Substitutions in a minibinder against the chloroplastic ATP synthase epsilon chain

The target was the chloroplastic ATP synthase epsilon chain of Euglena gracilis.

Target sequence: MTLDVSIIIPERVFWEKRVEEIILPTLSGQMGVLKDHIPILTGLDIGIILVRQKSSSDWTSLVVTGGFALINSNNVTILVNEAEFGSEINVEQAQISYNSSKHALEMNKDIKRKFELTLNLKKARARFQVTQLKK

Starting binder sequence: SIVIQVSGGFTARDLELRYKRIFLRFARYQRRKIAEKKRRGEDVEKNRRVYRIVSRVLAAILASLAQ

The two are predicted to dock like this:
Amino acid sequence: MTLDVSIIIPERVFWEKRVEEIILPTLSGQMGVLKDHIPILTGLDIGIILVRQKSSSDWTSLVVTGGFALINSNNVTILVNEAEFGSEINVEQAQISYNSSKHALEMNKDIKRKFELTLNLKKARARFQVTQLKK
Amino acid sequence: SIVIQVSGGFTARDLELRYKRIFLRFARYQRRKIAEKKRRGEDVEKNRRVYRIVSRVLAAILASLAQ
Repeated sequence: MTLDVSIIIPERVFWEKRVEEIILPTLSGQMGVLKDHIPILTGLDIGIILVRQKSSSDWTSLVVTGGFALINSNNVTILVNEAEFGSEINVEQAQISYNSSKHALEMNKDIKRKFELTLNLKKARARFQVTQLKK
Repeated sequence: SIVIQVSGGFTARDLELRYKRIFLRFARYQRRKIAEKKRRGEDVEKNRRVYRIVSRVLAAILASLAQ
């Protein structure tokens, strides 16, 4: 018995699979979901979604930029603004983007831009972090 | 019943506002794409499916907040 996971971006259904486990980047931390989880609606932070299909050693990773997850009756519906497979991220480009975003926030003097730059750093950090996962 | 998980200093109202912004982005994109595809005589069922899913999540949020 498994979870039916749908990850949806504004343009399309980004990814749908039956999985054994999904780990969500919630606003309060990581949340693991297995079959027969209680019904819940939670907000998602910028971070990494991990999904484990039938093999305990096979995790698929995605970087998302925030949204919502609805869990009900072994259906997990995830609405996010952006999604990207971790396997498609170039590690060198992710590191450059992370360093650039970090520098941009450190050098920023405009308080109106601070929130945007913080979100950009959060995304760049997640994109770099996902390339460092050893599976 | 659906339980809204509210943590990390966020209220149910904050989650409602976050969802309304996401819903508007999804709805605007899908309305535009459906209009474009209909002008070209193209199938819109995938676009309608996305809209239905987003609407279902919105309904769940609103039902939870009415309690």

Every structure and binding outcome described here was predicted by computation, and none was measured.

Versus the starting design, which served as the first baseline, Val3Gln was predicted to bind about equally well. In the binder's N-terminal loop, Val3 had grazed target Pro39 and Ile40, and glutamine grazed only Pro39. Neither residue appeared to contribute much in this setting, and the baseline was kept.

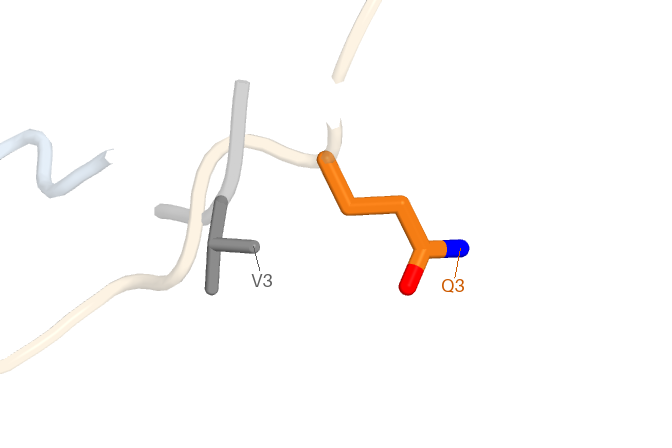
Val3Gln, with the old binder laid onto the new pose, the old side chain gray and the new one orange; target residues, blue in other close-ups, are too distant to be drawn. Here and below, any dashes link polar atoms that lie close in one sampled model; a bond that most other predictions lack is treated as absent in the text.

Phe26Met/Ile53Asp/Ile61Asp yielded a binder predicted to grip the target far less firmly than the baseline. Phe26, in the binder's first helix, had rested against target Ile8, Ile9, Pro10 and Leu79, while Ile53 and Ile61, in the second, had met target Ile8 and Leu41, respectively. The mutant could not be placed reliably on the target and was discarded. Losing an aromatic ring and setting charges against nonpolar surface were plausible causes, but their effects could not be separated.

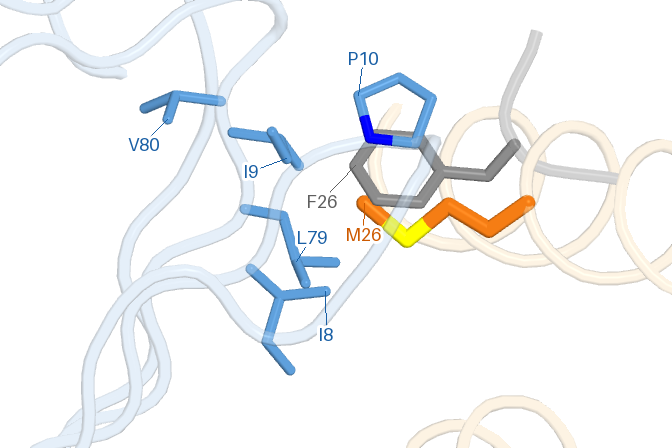
Phe26Met with target Ile8, Ile9, Pro10, Leu79 and Val80.

The Phe23Ser/Ala60Val mutant was expected to bind more avidly than the baseline, and replaced it. Position 23, in the first helix, had no persistent target contact before or after. In the second helix, Val60 reached target Leu70, which alanine had not engaged. Binder Ile22 and Leu58 also gained contacts with target Val80 and Leu79, respectively. Added hydrophobic packing by valine was a reasonable explanation, although neither substitution was tested alone.

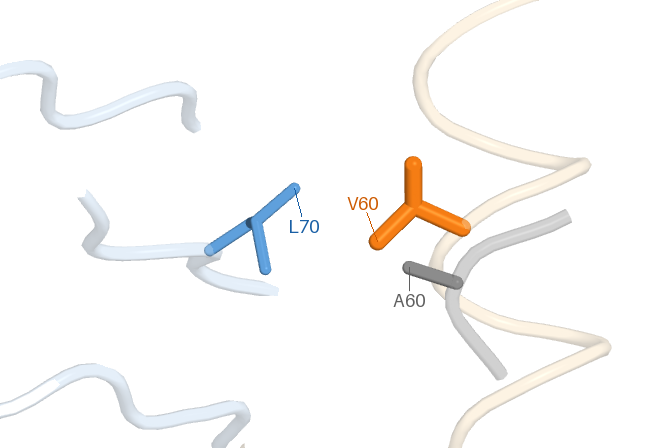
Ala60Val with target Leu70.

Upon Val3Gln in this new background, the complex was predicted to form less readily. Both residues only brushed target Pro39. Elsewhere, binder Leu65 left target Leu41 while other packing appeared, including binder Ile53 against target Ile8, so the contacts gave no clear explanation. The substitution was not retained.

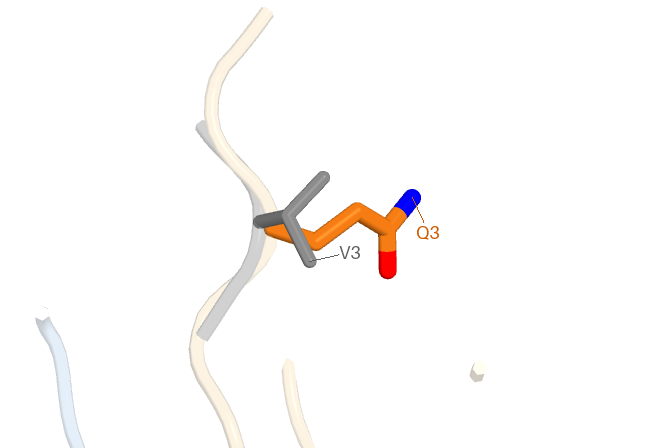
Val3Gln, with no target residue near enough to be drawn.

Once Gln5Ala/Ile61Val was in the sequence, computed affinity was essentially unchanged. Loop residue 5 kept its backbone hydrogen bond to target Leu41, an interaction that needs no particular side chain, but lost the one to Pro39. Valine at 61, though smaller than isoleucine, still reached target Leu41 and Phe68. The baseline stood.

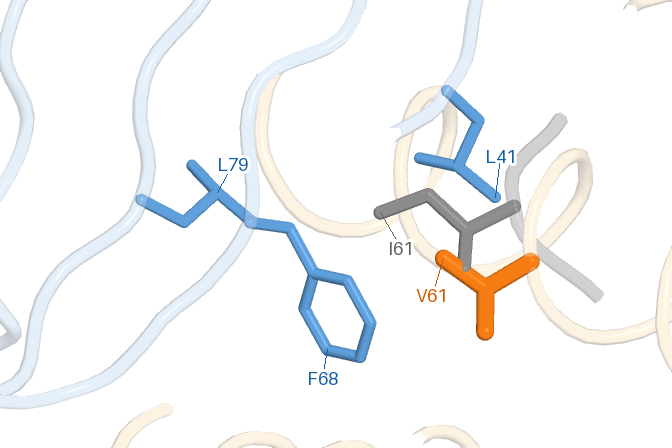
Ile61Val with target Leu41, Phe68 and Leu79.

Predicted binding after Phe26Tyr was weaker. The ring still lay against target Ile8, Ile9, Pro10 and Leu79, and tyrosine added hydrogen bonds to the backbone of target Ile8 and Val80. These may not have repaid the cost of stripping water from a hydroxyl in a largely nonpolar site. Binder Leu65 also lost contact with target Leu41. Phenylalanine was kept.

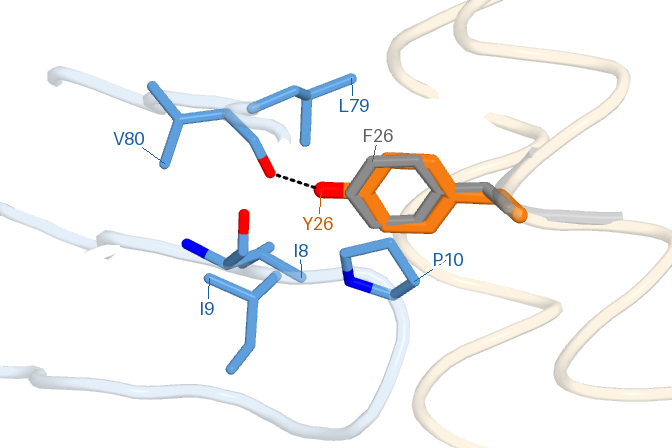
Phe26Tyr with target Ile8, Ile9, Pro10, Leu79 and Val80.

Versus the baseline, Gln5Ala/Arg39Lys was predicted to bind worse. Ala5 again kept the backbone bond to target Leu41 but not to Pro39, and binder position 39, in the first helix, made no lasting contact with either side chain. Binder Tyr19, Leu58 and Leu65 parted from target Phe68, Leu79 and Leu41, respectively. These indirect losses might have explained the decline, but could not be assigned to either substitution, and the mutant was set aside.

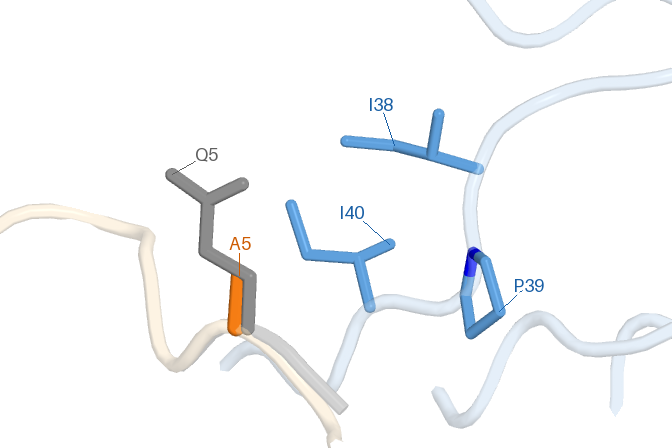
Gln5Ala with target Ile38, Pro39 and Ile40.

Val3Gln/Ile4Val/Ser64Leu yielded a binder modelled to grip the target more firmly, and it became the baseline. Gln3 now formed backbone hydrogen bonds with target Pro39 and Leu41. Val4 only skimmed Leu41, whereas Ile4 had lain against target Pro39, Ile40, Leu41 and Leu70, suggesting that the loop had realigned along the target strand. In the second helix, Leu64 supplied a nonpolar contact with Leu41, which serine had scarcely reached. Because Val3Gln alone had not helped, the gain probably depended on one or both accompanying substitutions.

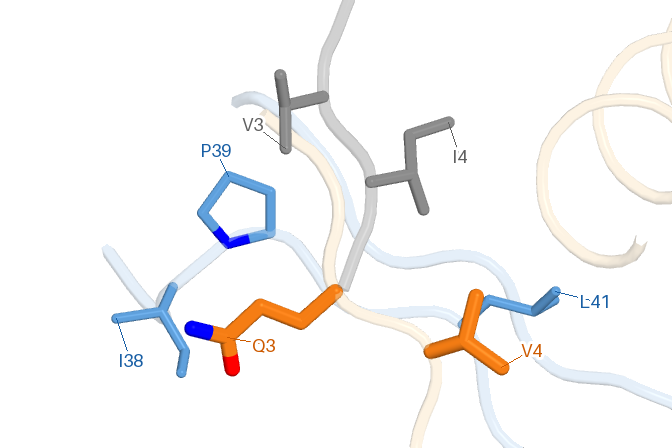
Ile4Val and Val3Gln with target Ile38, Pro39 and Leu41, the old binder laid onto the new pose.

The Gln5Ala/Phe10Glu mutant was expected to bind about as well as the baseline. Alanine gave up the hydrogen bonds from Gln5 to target Ser28 and Thr42, but preserved packing against Ile40 and Thr42 and the backbone bond to Leu41. Further along the loop, Glu10 met target Leu27 as phenylalanine had, suggesting that this contact did not require a ring. The baseline was unchanged.

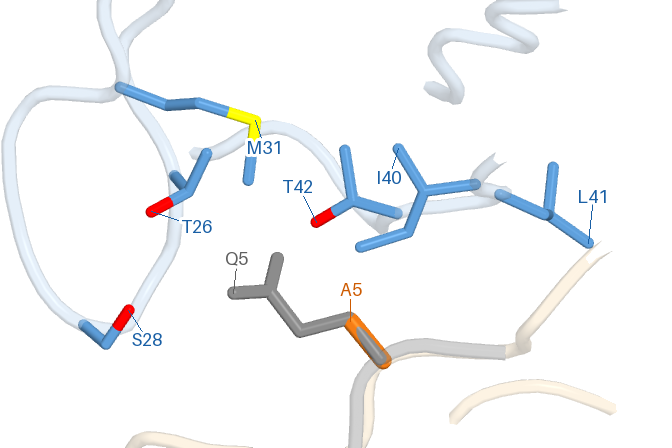
Gln5Ala with target Ser28, Ile40, Leu41, Thr42 and their neighbours.

Upon Val4Ile/Tyr29Asn, the complex was predicted to form far less readily. Residue 4 remained in marginal contact with target Leu41. In the first helix, Tyr29 had covered target Pro10 and Glu11, but the shorter asparagine reached only Pro10. Binder Gln5 also lost its backbone bond to target Leu41, and binder Ile22 left target Leu79 and Val80. Aromatic rings stack well against proline, so removing the ring was a plausible, though unisolated, cause. The mutant was dropped.

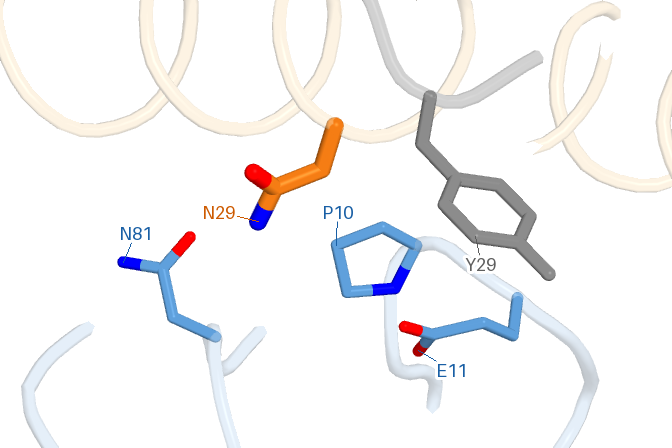
Tyr29Asn with target Pro10, Glu11 and Asn81.

With Ser1Met/Ile2Tyr in the sequence, computed affinity was lower. At the binder's N terminus, methionine hardly engaged target Pro39, much like serine. Tyr2 kept the contacts of isoleucine with target Pro39, Ile40, Leu70 and Asn72 and added a hydrogen bond to Asn72. However, target Leu41 lost both its backbone bond to binder Gln5 and its contact with binder Leu65. The bulkier terminus may have disturbed the loop's pairing, and it was not adopted.

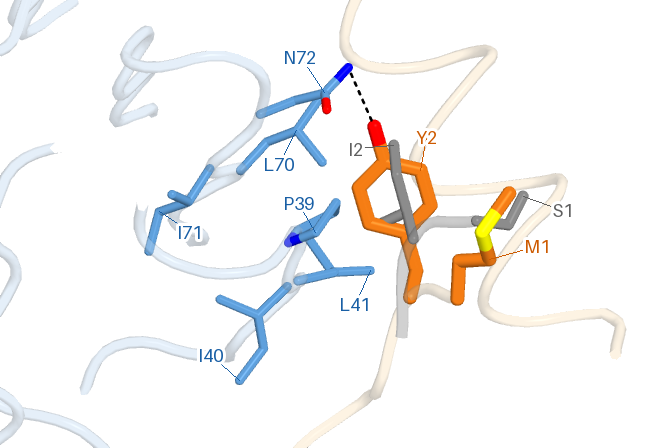
Ile2Tyr and Ser1Met with target Pro39 to Leu41 and Leu70 to Asn72.

Predicted binding after Gln5Ala/Ile61Val on the current baseline was far weaker. Ala5 lost the hydrogen bonds to target Ser28 and Thr42, while Val61 still met target Leu41 and Phe68. In the first helix, Ile22 withdrew from target Leu79 and Val80, and Arg25 from target Pro10. The same pair had been neutral earlier, so its effect evidently depended on the surrounding sequence, and the local contacts did not explain so large a drop. The baseline was retained.

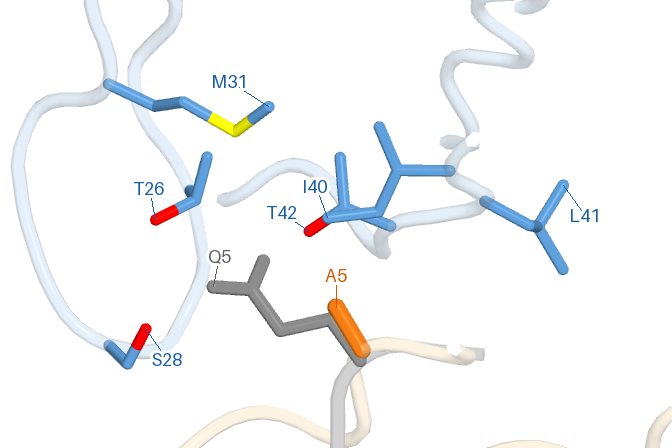
Gln5Ala with target Thr26, Ser28, Met31 and Ile40 to Thr42.

Versus the baseline, Ile61Gln was predicted to bind far better. Glutamine kept the contact with target Phe68 but released Leu41, and the binder shifted on the target. Tyr19, in the first helix, now lay against target Leu41 and Thr42 and hydrogen-bonded to the backbone of Gly43. Binder Phe10, Arg18 and Ile22 lost contacts with target Leu27, Phe68 and Leu79, respectively. Since Gln61 made no hydrogen bond to the target, the benefit probably arose from the new seating. This mutant became the baseline.

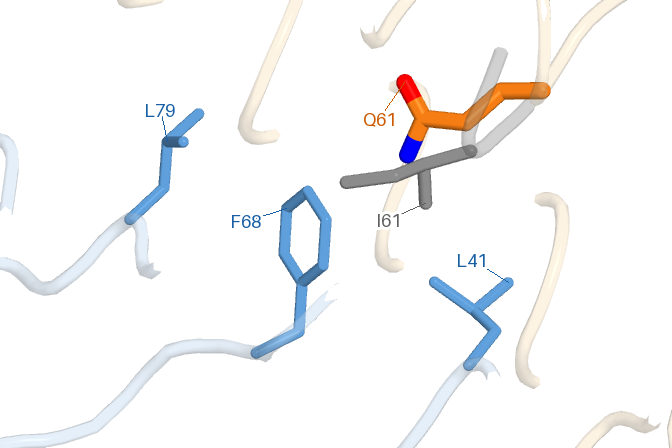
Ile61Gln with target Leu41, Phe68 and Leu79.

Val4Ile/Tyr19Phe yielded a binder expected to hold the target about as firmly as the baseline. Either residue at position 4 rested on target Leu41. Phe19 lost the hydrogen bond to target Gly43 but kept the packing against Leu41, Thr42, Gly43 and Phe68. The ring thus seemed more important than its hydroxyl, although new contacts from binder Val6 and Ser7 to target Ser28 may have compensated. The pair was not carried forward.

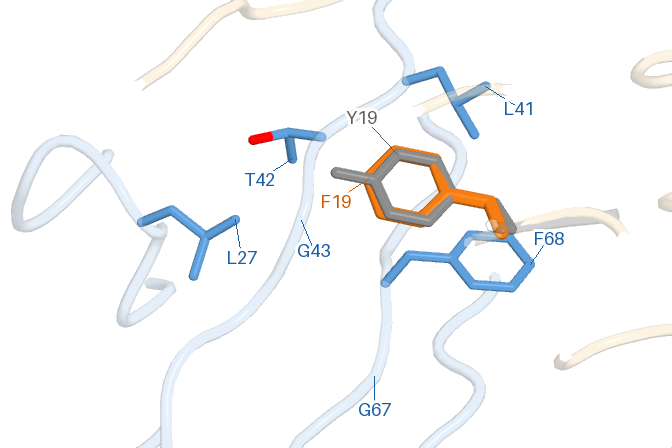
Tyr19Phe with target Leu27, Leu41 to Gly43, Gly67 and Phe68.

The Gln5Ala/Glu45Arg mutant was predicted to bind slightly more avidly than the baseline, and was adopted. Ala5 reproduced the packing of glutamine against target Ile40 and Thr42 and its backbone bond to Leu41. Position 45, in the second helix, reversed its charge without gaining a stable target contact, and binder Val4 lost its packing against target Leu41. The contacts did not account for the small gain.

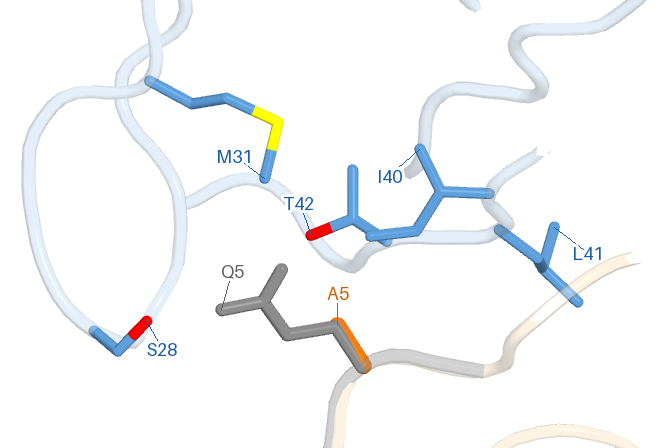
Gln5Ala with target Ser28, Met31 and Ile40 to Thr42.

The best design overall carried Val3Gln/Ile4Val/Gln5Ala/Phe23Ser/Glu45Arg/Ala60Val/Ile61Gln/Ser64Leu. It was predicted to bind far better than the starting design, with a confidently modelled interface.

Final binder sequence: SIQVAVSGGFTARDLELRYKRISLRFARYQRRKIAEKKRRGEDVRKNRRVYRIVSRVLAVQLALLAQ

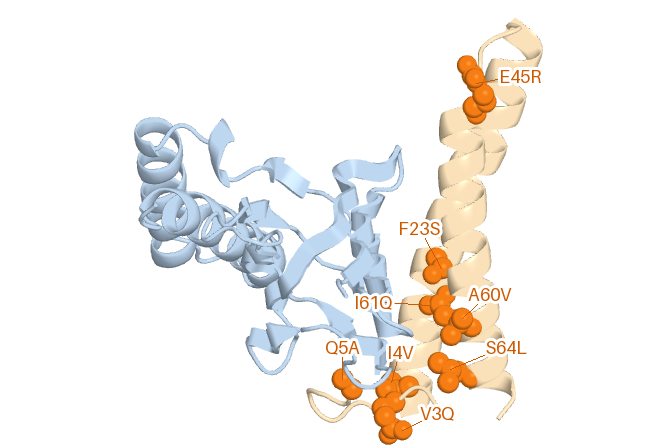
The whole final complex, with the target pale blue, the binder pale orange and side chains that differ from the start as orange spheres.

Taken together, the predictions favored a binder that paired its N-terminal backbone with target Pro39 and Leu41 and covered the target's nonpolar strand residues with two helices. In the loop, Ile2 supplied hydrophobic packing and positions 3 and 5 the backbone bonds, with alanine sufficient at 5 in the final setting. In the first helix, aromatic rings were favored at 19 against target Leu41 and Phe68, at 26 against target Ile8 to Pro10 and Leu79, and probably at 29 over target Pro10 and Glu11. Aliphatic binder residues at 22, 53, 57 and 60 covered target Phe68, Ile8 and Leu70, whereas glutamine was preferred to isoleucine at 61. Polar links ran from binder Arg25 to target Asn81, from binder Gln30 to the backbone of target Pro10 and Glu11, and from binder Arg49 to target Glu16, though none was tested by substitution.

The predictions disfavored a hydroxyl on the ring at 26, the bulkier Met1/Tyr2 terminus, and the combinations that placed aspartates at 53 and 61 or asparagine at 29. Alanine at 5 with valine at 61 was neutral in one background and strongly disfavored in another, so a tolerated substitution could not be assumed to stay tolerated as the binder changed.